User: What surface does the binder cover on this NYN domain-containing protein from Methanobacterium?

Target: MQECVMIFIDGANLFHGCNNYKKGYKLDLLKLRDELTAGRKLVDVHHYGAIPAKSSERFAGQKRFLDMLRYNGFKVSAIPLKTHRVTVKCEYCGMENQTTEQVEKGVDIALATDLISFAMDNQYDTAIIVSGDYDYFRAIEEVQRRGKRVEIAYFLNEGISEEFIQFADKFVSLNSIADKISKE

Starting binder: SEEDRERLGNILYQMVVDNKEKYKKRGDLEDIIADLLPFYKKKLSPEAYQEYVQLFRKVLELAEK

Here is the predicted structure of the unmutated complex.
């Protein structure tokens, strides 16, 4: 019986981690996927990130990047950035709200929801979370309580606390493999 | 199950409470959920989608305190 792993990537958190690690460092997500899988059975690799408005100069590049991930088998969750004062009413929950900020919100909720839901459905033995965000602590606790292993992969520098590293069943320092997973 | 939905809702709510600088008020959370629901409607089966809808309602109920 081979260990089944599922990878969860917090795209924006990782992007900031790369910039903090080394100015101009470009990480190849396909190489990262393969390195973290480490020869185990990969069930799915999920990428959670924001996508700017279609009017943004960044839209075409970001869409091309996300489409490349989709082409290579990544399950992409692209969460829109909000920049307008617009009242949005959800027909399914009755929610109504205004927002005026262009902020990445909801990625951590989407990732955590899927992480726990897939654990409840026994879709993996091991979750690999690519993020240094301590806010996932409660979700990790629940996954572990359900008998799943949780590995964390991130940069050691200013982006991750020692407590968060020690909480994981395994930690993979991206610093130590940065040359292997670099774009060329 | 309904028991699992309750537990998951509480966990997500506690994530929000722990990071209140990011989710300052109920309106911020409602806006985020409104963005997520259309995405999940495309991604999930109708039955799974309804489970997520009920889950997010629980999170909003907890946030009303």

Advisor: The 65-residue minibinder covers the target helix running from Asp108 to Asp121, with a second helix carrying Arg138 and Glu142 on one side and a strand around Ile79 on the other. Residues numbered above 65 are always the target's, and substitutions are always in the binder. All structures and binding outcomes here are computed, not measured.

User: Is predicted binding preserved, improved or reduced following Leu37His?

Advisor: Reduced. Neither side chain at this helix 2 position holds a target contact, but neighboring Leu36 loses the target's Ile79. Polar histidine may disturb the binder's own packing.

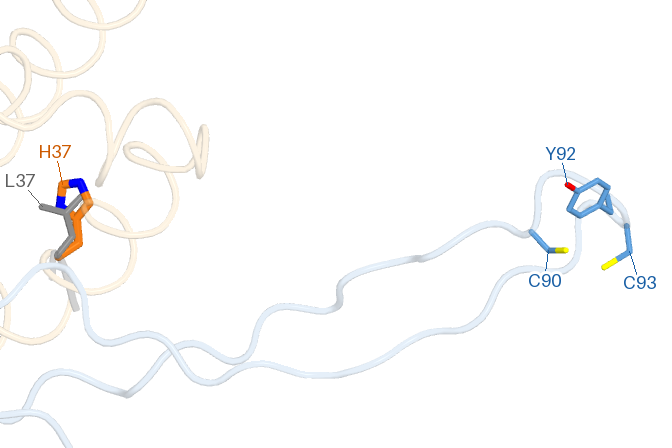
Leu37His near target Cys90, Tyr92 and Cys93, with the old side chain gray, the new one orange and target residues blue. In every panel, a dashed line is a polar contact in that particular model; the description keeps to bonds found in a majority of the models.

User: Where does Tyr23Ala with Asp35Glu land relative to the incumbent, the best design so far?

Advisor: Below it, by prediction. Tyr23, in the binder's first loop, hydrogen-bonds to Asp108 and lies against Ile109; alanine reaches neither. Glu35 keeps aspartate's salt bridge to Lys82, so the missing ring is the likelier cause, though that is not isolated.

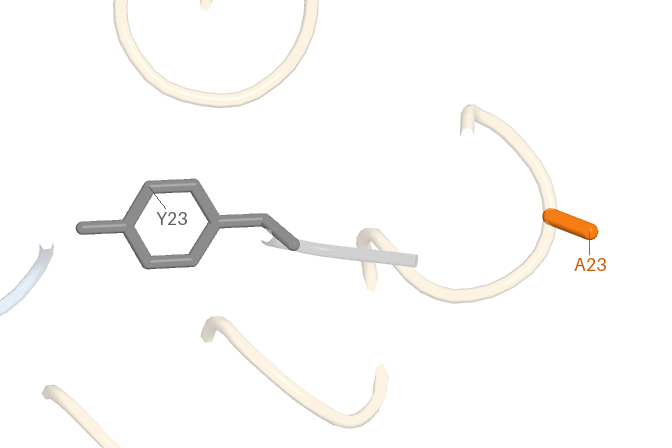
Tyr23Ala, with the old binder laid onto the new pose and no target residue close enough to draw.

User: Does Leu12Phe with Gly27Asn help or hurt?

Advisor: It hurts predicted binding badly, and no reliable complex emerges. Leu12 in helix 1 rests on the target's Ala112 and Thr113, where a ring may not fit. Gly27 has no lasting contact, but replacing it could also matter.

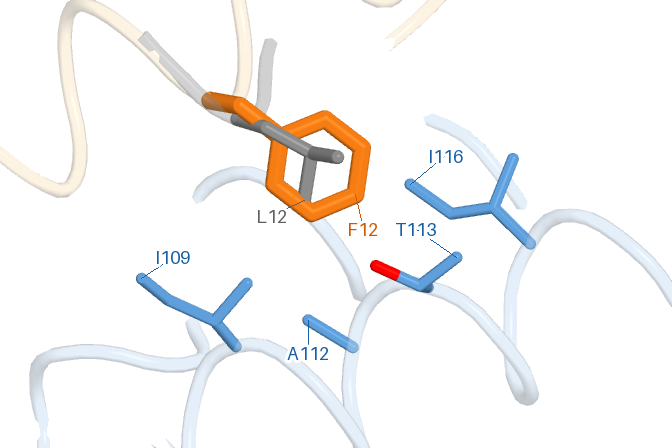
Leu12Phe beside target Ile109, Ala112, Thr113 and Ile116.

User: Does Tyr23Ala with Glu30Gln cost anything?

Advisor: Yes, predicted binding drops. Position 30 stays off the target, while the tyrosine's contacts with Asp108 and Ile109 vanish again.

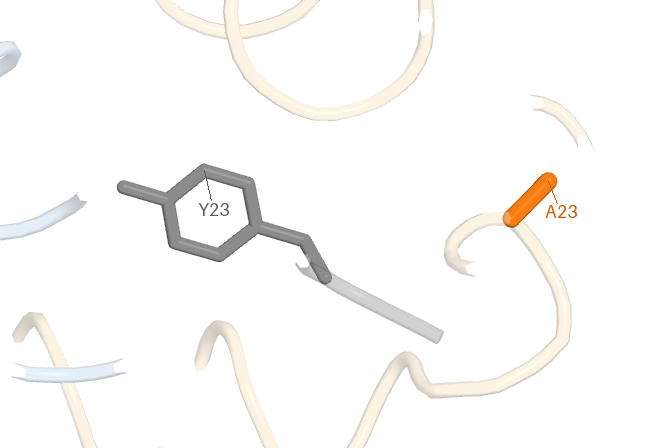
Tyr23Ala, with the old binder overlaid on the new pose and no target residue near enough to show.

User: Is Tyr23Ala with Tyr40Phe expected to be affinity-enhancing or affinity-reducing?

Advisor: Expected to be neither, so the incumbent stays. Besides losing Tyr23's contacts, the binder gives up Tyr40's hydrogen bonds to Asp114 and the Ala110 backbone. Phe40 leans on Ala110, and binder Val16 meets Ile109. Such nonpolar packing may compensate, so Tyr23 is not indispensable.

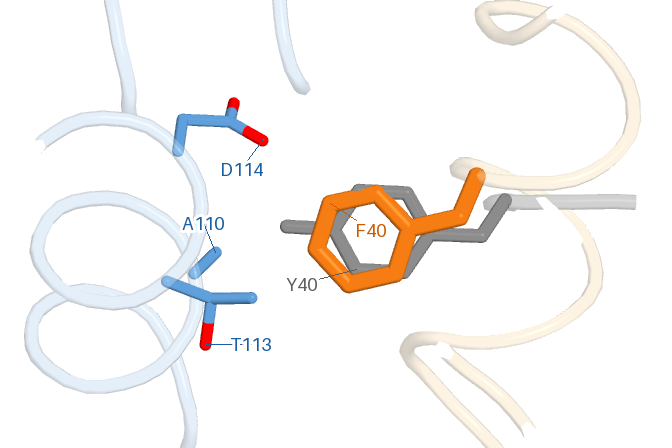
Tyr40Phe beside target Ala110, Thr113 and Asp114.

User: What does Glu30Val alone do to predicted binding?

Advisor: It is roughly preserved, and the substitution is not kept. Neither residue engages the target, which probably explains the tolerance.

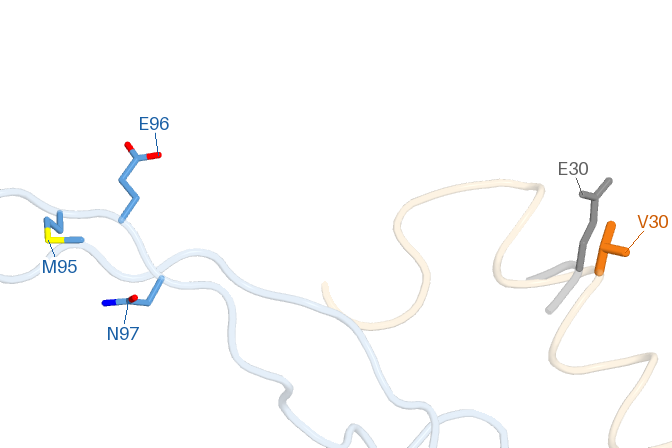
Glu30Val near target Met95, Glu96 and Asn97.

User: Where does the variant with Leu29Met, Tyr49Phe and Tyr52Ser land?

Advisor: Below the incumbent in the predictions. Tyr52 in helix 3 covers Thr113 and hydrogen-bonds to Asp114 and Ser117, and serine appears too short to do either. Met29 also loses leucine's faint touch on Ile109, while position 49 stays unengaged. Position 52 is the leading suspect.

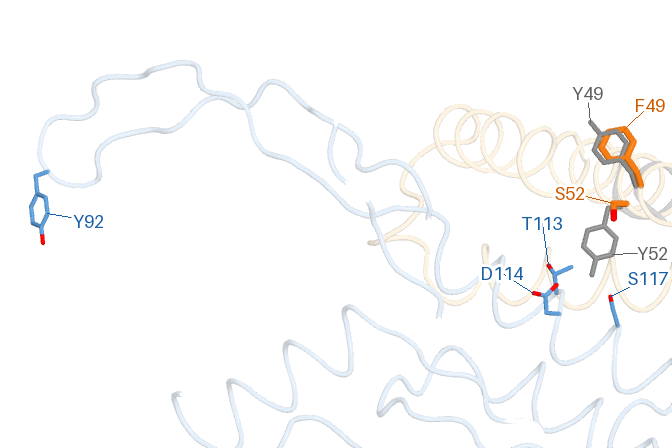
Tyr52Ser and Tyr49Phe with target Tyr92, Thr113, Asp114 and Ser117.

User: Do Lys43Gln and Ala48Lys together help or hurt?

Advisor: They help predicted binding greatly, and this becomes the incumbent. Gln43 gives up lysine's salt bridge to Asp114, and Tyr40 loses its hydrogen bonds. But Lys48 in helix 3 reaches where alanine cannot, pairing with Asp121 and hydrogen-bonding to Ser117. That new charge pair plausibly outweighs the losses, although neither substitution is tested alone.

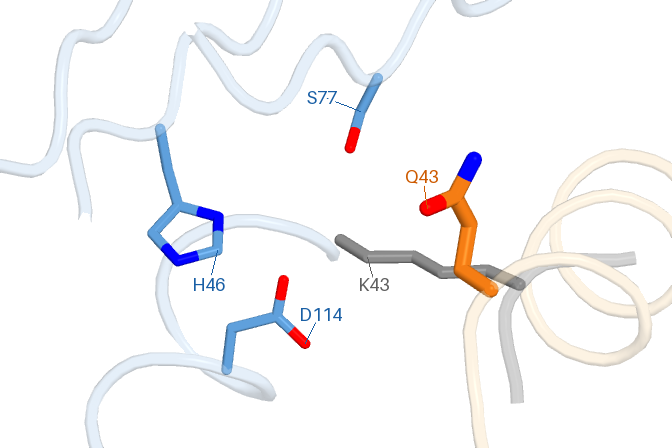
Lys43Gln with target His46, Ser77 and Asp114.

User: Is there a cost to Lys22Val, Leu29Gln and Tyr40Phe?

Advisor: Yes, a large predicted loss. Lys22 in the loop pairs with the target's Glu104 and Asp108, whereas valine only rests against Lys105. Gln29 loses a marginal contact with Ile109, and Phe40 settles on Ala110. Since Tyr40Phe appears earlier in a neutral variant, I suspect the lost charge, or polar glutamine unsettling the binder's core.

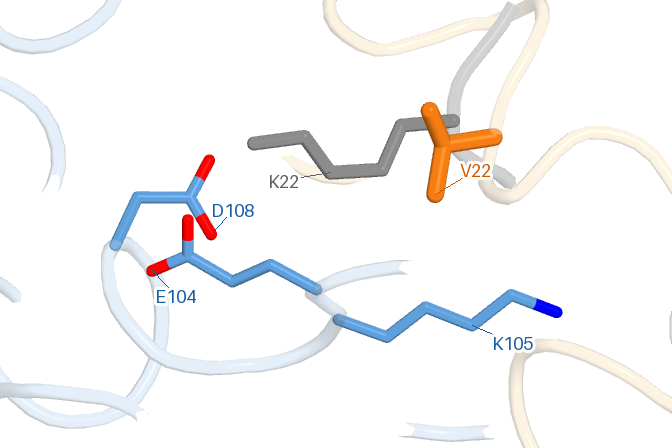
Lys22Val beside target Glu104, Lys105 and Asp108.

User: Are Asp31Glu, Ile32Val and Tyr52Arg expected to raise or lower affinity?

Advisor: Expected to raise it, and all three carry forward. Arg52 keeps tyrosine's contacts with Thr113 and Ser117 and turns the Asp114 hydrogen bond into a salt bridge, giving that acid a positive partner again. The longer Glu31 reaches Lys82 more fully, and Val32 still sits on Lys105 and Gly106. The credit cannot be divided.

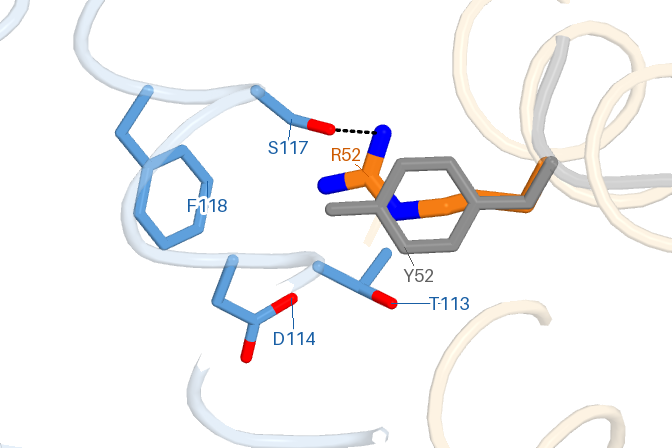
Tyr52Arg beside target Thr113, Asp114, Ser117 and Phe118.

User: Is predicted binding preserved, improved or reduced after Asp35Asn with Lys48Asn?

Advisor: Reduced. Asn35 still touches Pro80 but loses the salt bridge to Lys82, and Asn48 loses the one to Asp121. Binder Glu31 picks up Lys82, apparently without making up for the missing charges.

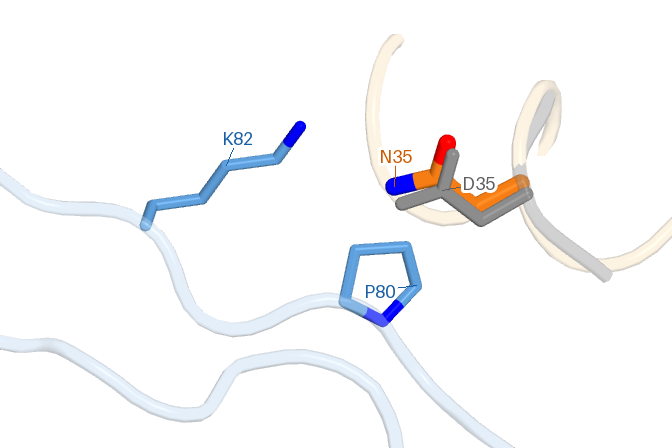
Asp35Asn beside target Pro80 and Lys82.

User: Where does Arg7Tyr with Leu55Arg land?

Advisor: Far below the incumbent, with no trustworthy predicted complex. Arg7 in helix 1 pairs with Glu142, which tyrosine cannot do by charge. Leu55 only grazes Thr113, and arginine there may bury a charge. Either could be responsible.

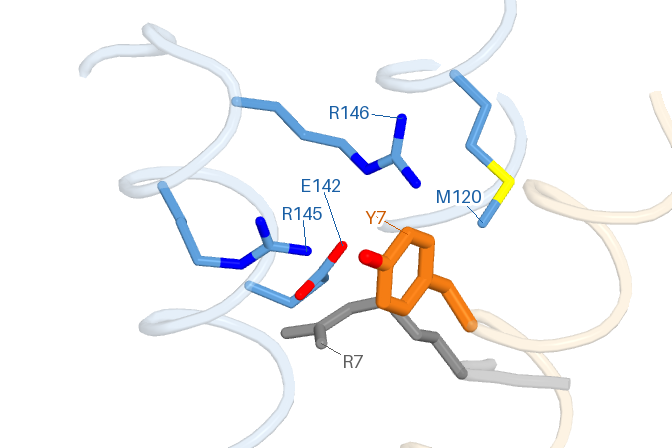
Arg7Tyr with target Met120, Glu142, Arg145 and Arg146.

User: Does Leu12Trp help or hurt?

Advisor: It hurts severely in the prediction, leaving no dependable binding pose. This time position 12 changes alone. Together with the phenylalanine result, it suggests that the space over Ala112 and Thr113 fits leucine but not an aromatic ring.

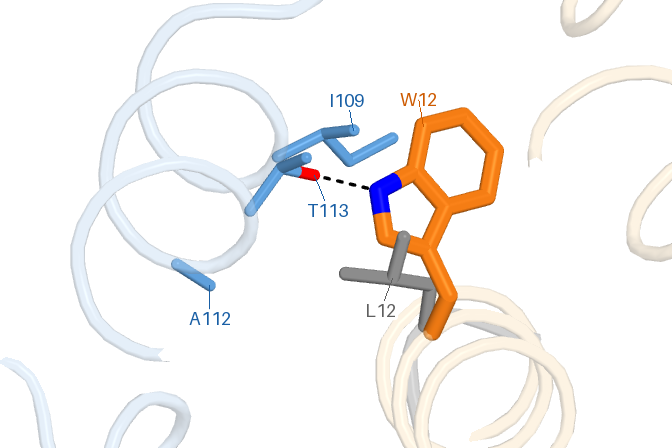
Leu12Trp beside target Ile109, Ala112 and Thr113.

User: Do Tyr40His, Leu44Gln and Phe56Leu cost anything?

Advisor: Yes, much predicted binding is lost. In this incumbent Tyr40 again hydrogen-bonds to Asp114, which histidine only brushes. Leu56 retreats from Thr113, where phenylalanine sits snugly, and position 44 remains marginal against Phe118. Smaller side chains may leave the central helix poorly covered.

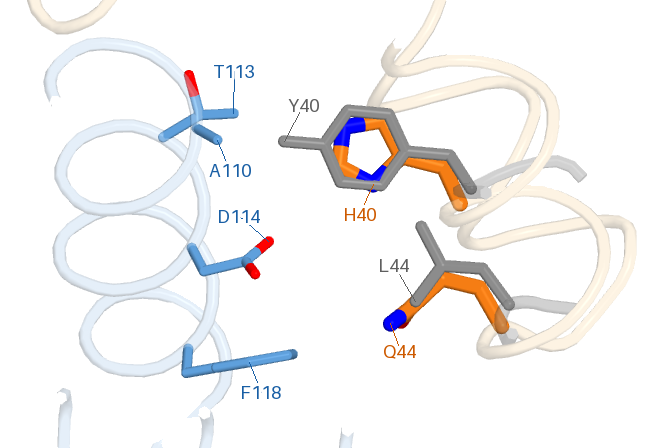
Tyr40His and Leu44Gln with target Ala110, Thr113, Asp114 and Phe118.

User: Is Phe39Ile expected to be affinity-enhancing or affinity-reducing?

Advisor: Expected to be enhancing, and it joins the incumbent. Phenylalanine lies on the strand's Ser77 and Ala78, and isoleucine keeps only Ser77. However, binder Gln43 now hydrogen-bonds to the Val76 backbone, and Phe56 reaches Ile109. The smaller side chain may let helix 2 seat better.

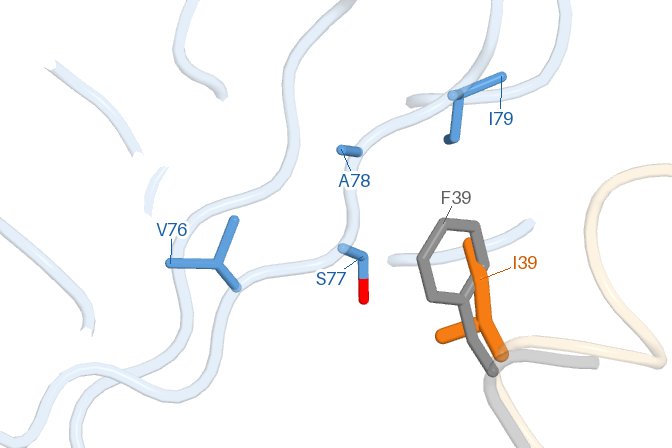
Phe39Ile beside target Val76, Ser77, Ala78 and Ile79.

User: And how does Leu55Phe affect predicted binding?

Advisor: It is reduced. The ring presses on Thr113, which leucine only skims, while binder Lys22 loses its salt bridge to Asp108. The extra bulk may shift the binder, so more local contact need not help.

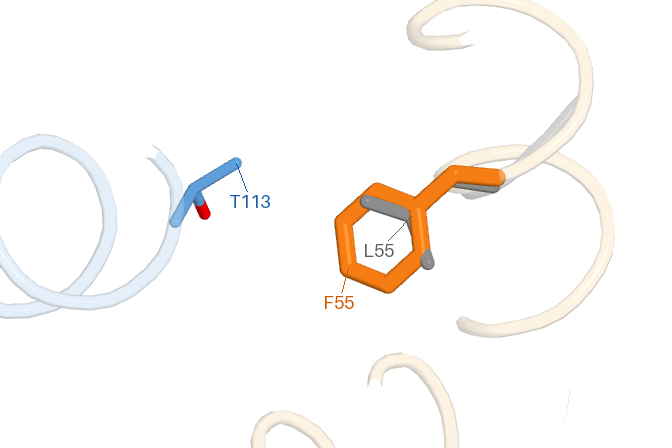
Leu55Phe beside target Thr113.

User: Which design comes out best overall?

Advisor: The one carrying Asp31Glu, Ile32Val, Phe39Ile, Lys43Gln, Ala48Lys and Tyr52Arg. It is predicted to bind far better than the start, with a confidently modelled interface.

Its sequence: SEEDRERLGNILYQMVVDNKEKYKKRGDLEEVIADLLPIYKKQLSPEKYQERVQLFRKVLELAEK

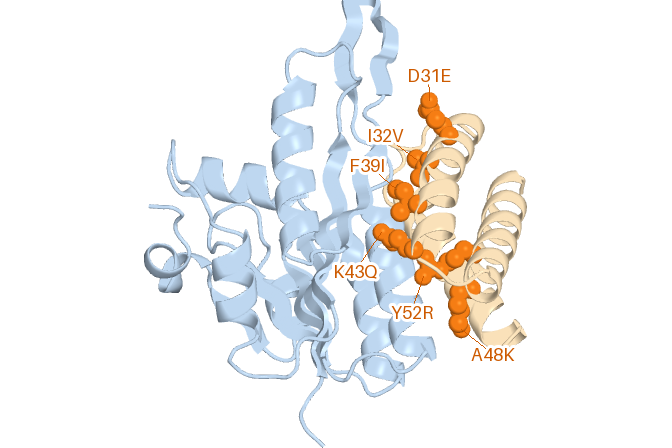
The final complex, with the target pale blue, the binder pale orange and side chains that differ from the start as orange spheres.

User: So what does this target want from a binder?

Advisor: The predictions favor a close nonpolar fit along the target's central helix. Leucine at binder position 12 has the clearest support, with Leu8, Ile11, Met15 and Phe56 packing along the same helix. Against the strand, isoleucine does better than phenylalanine at 39.

Around that core, they favor complementary charges: Arg7 for Glu142, Lys22 for Asp108, Lys48 for Asp121, Arg52 for Asp114 and Asp35 for Lys82. These are inferred from combined substitutions, so their individual worth is uncertain. Tyr23 seems worth keeping, while position 30 tolerates change.

They disfavor aromatic rings at 12, phenylalanine or possibly arginine at 55, histidine at 37, and variants that strip away those charge pairs or shrink the side chains covering Thr113 and Asp114.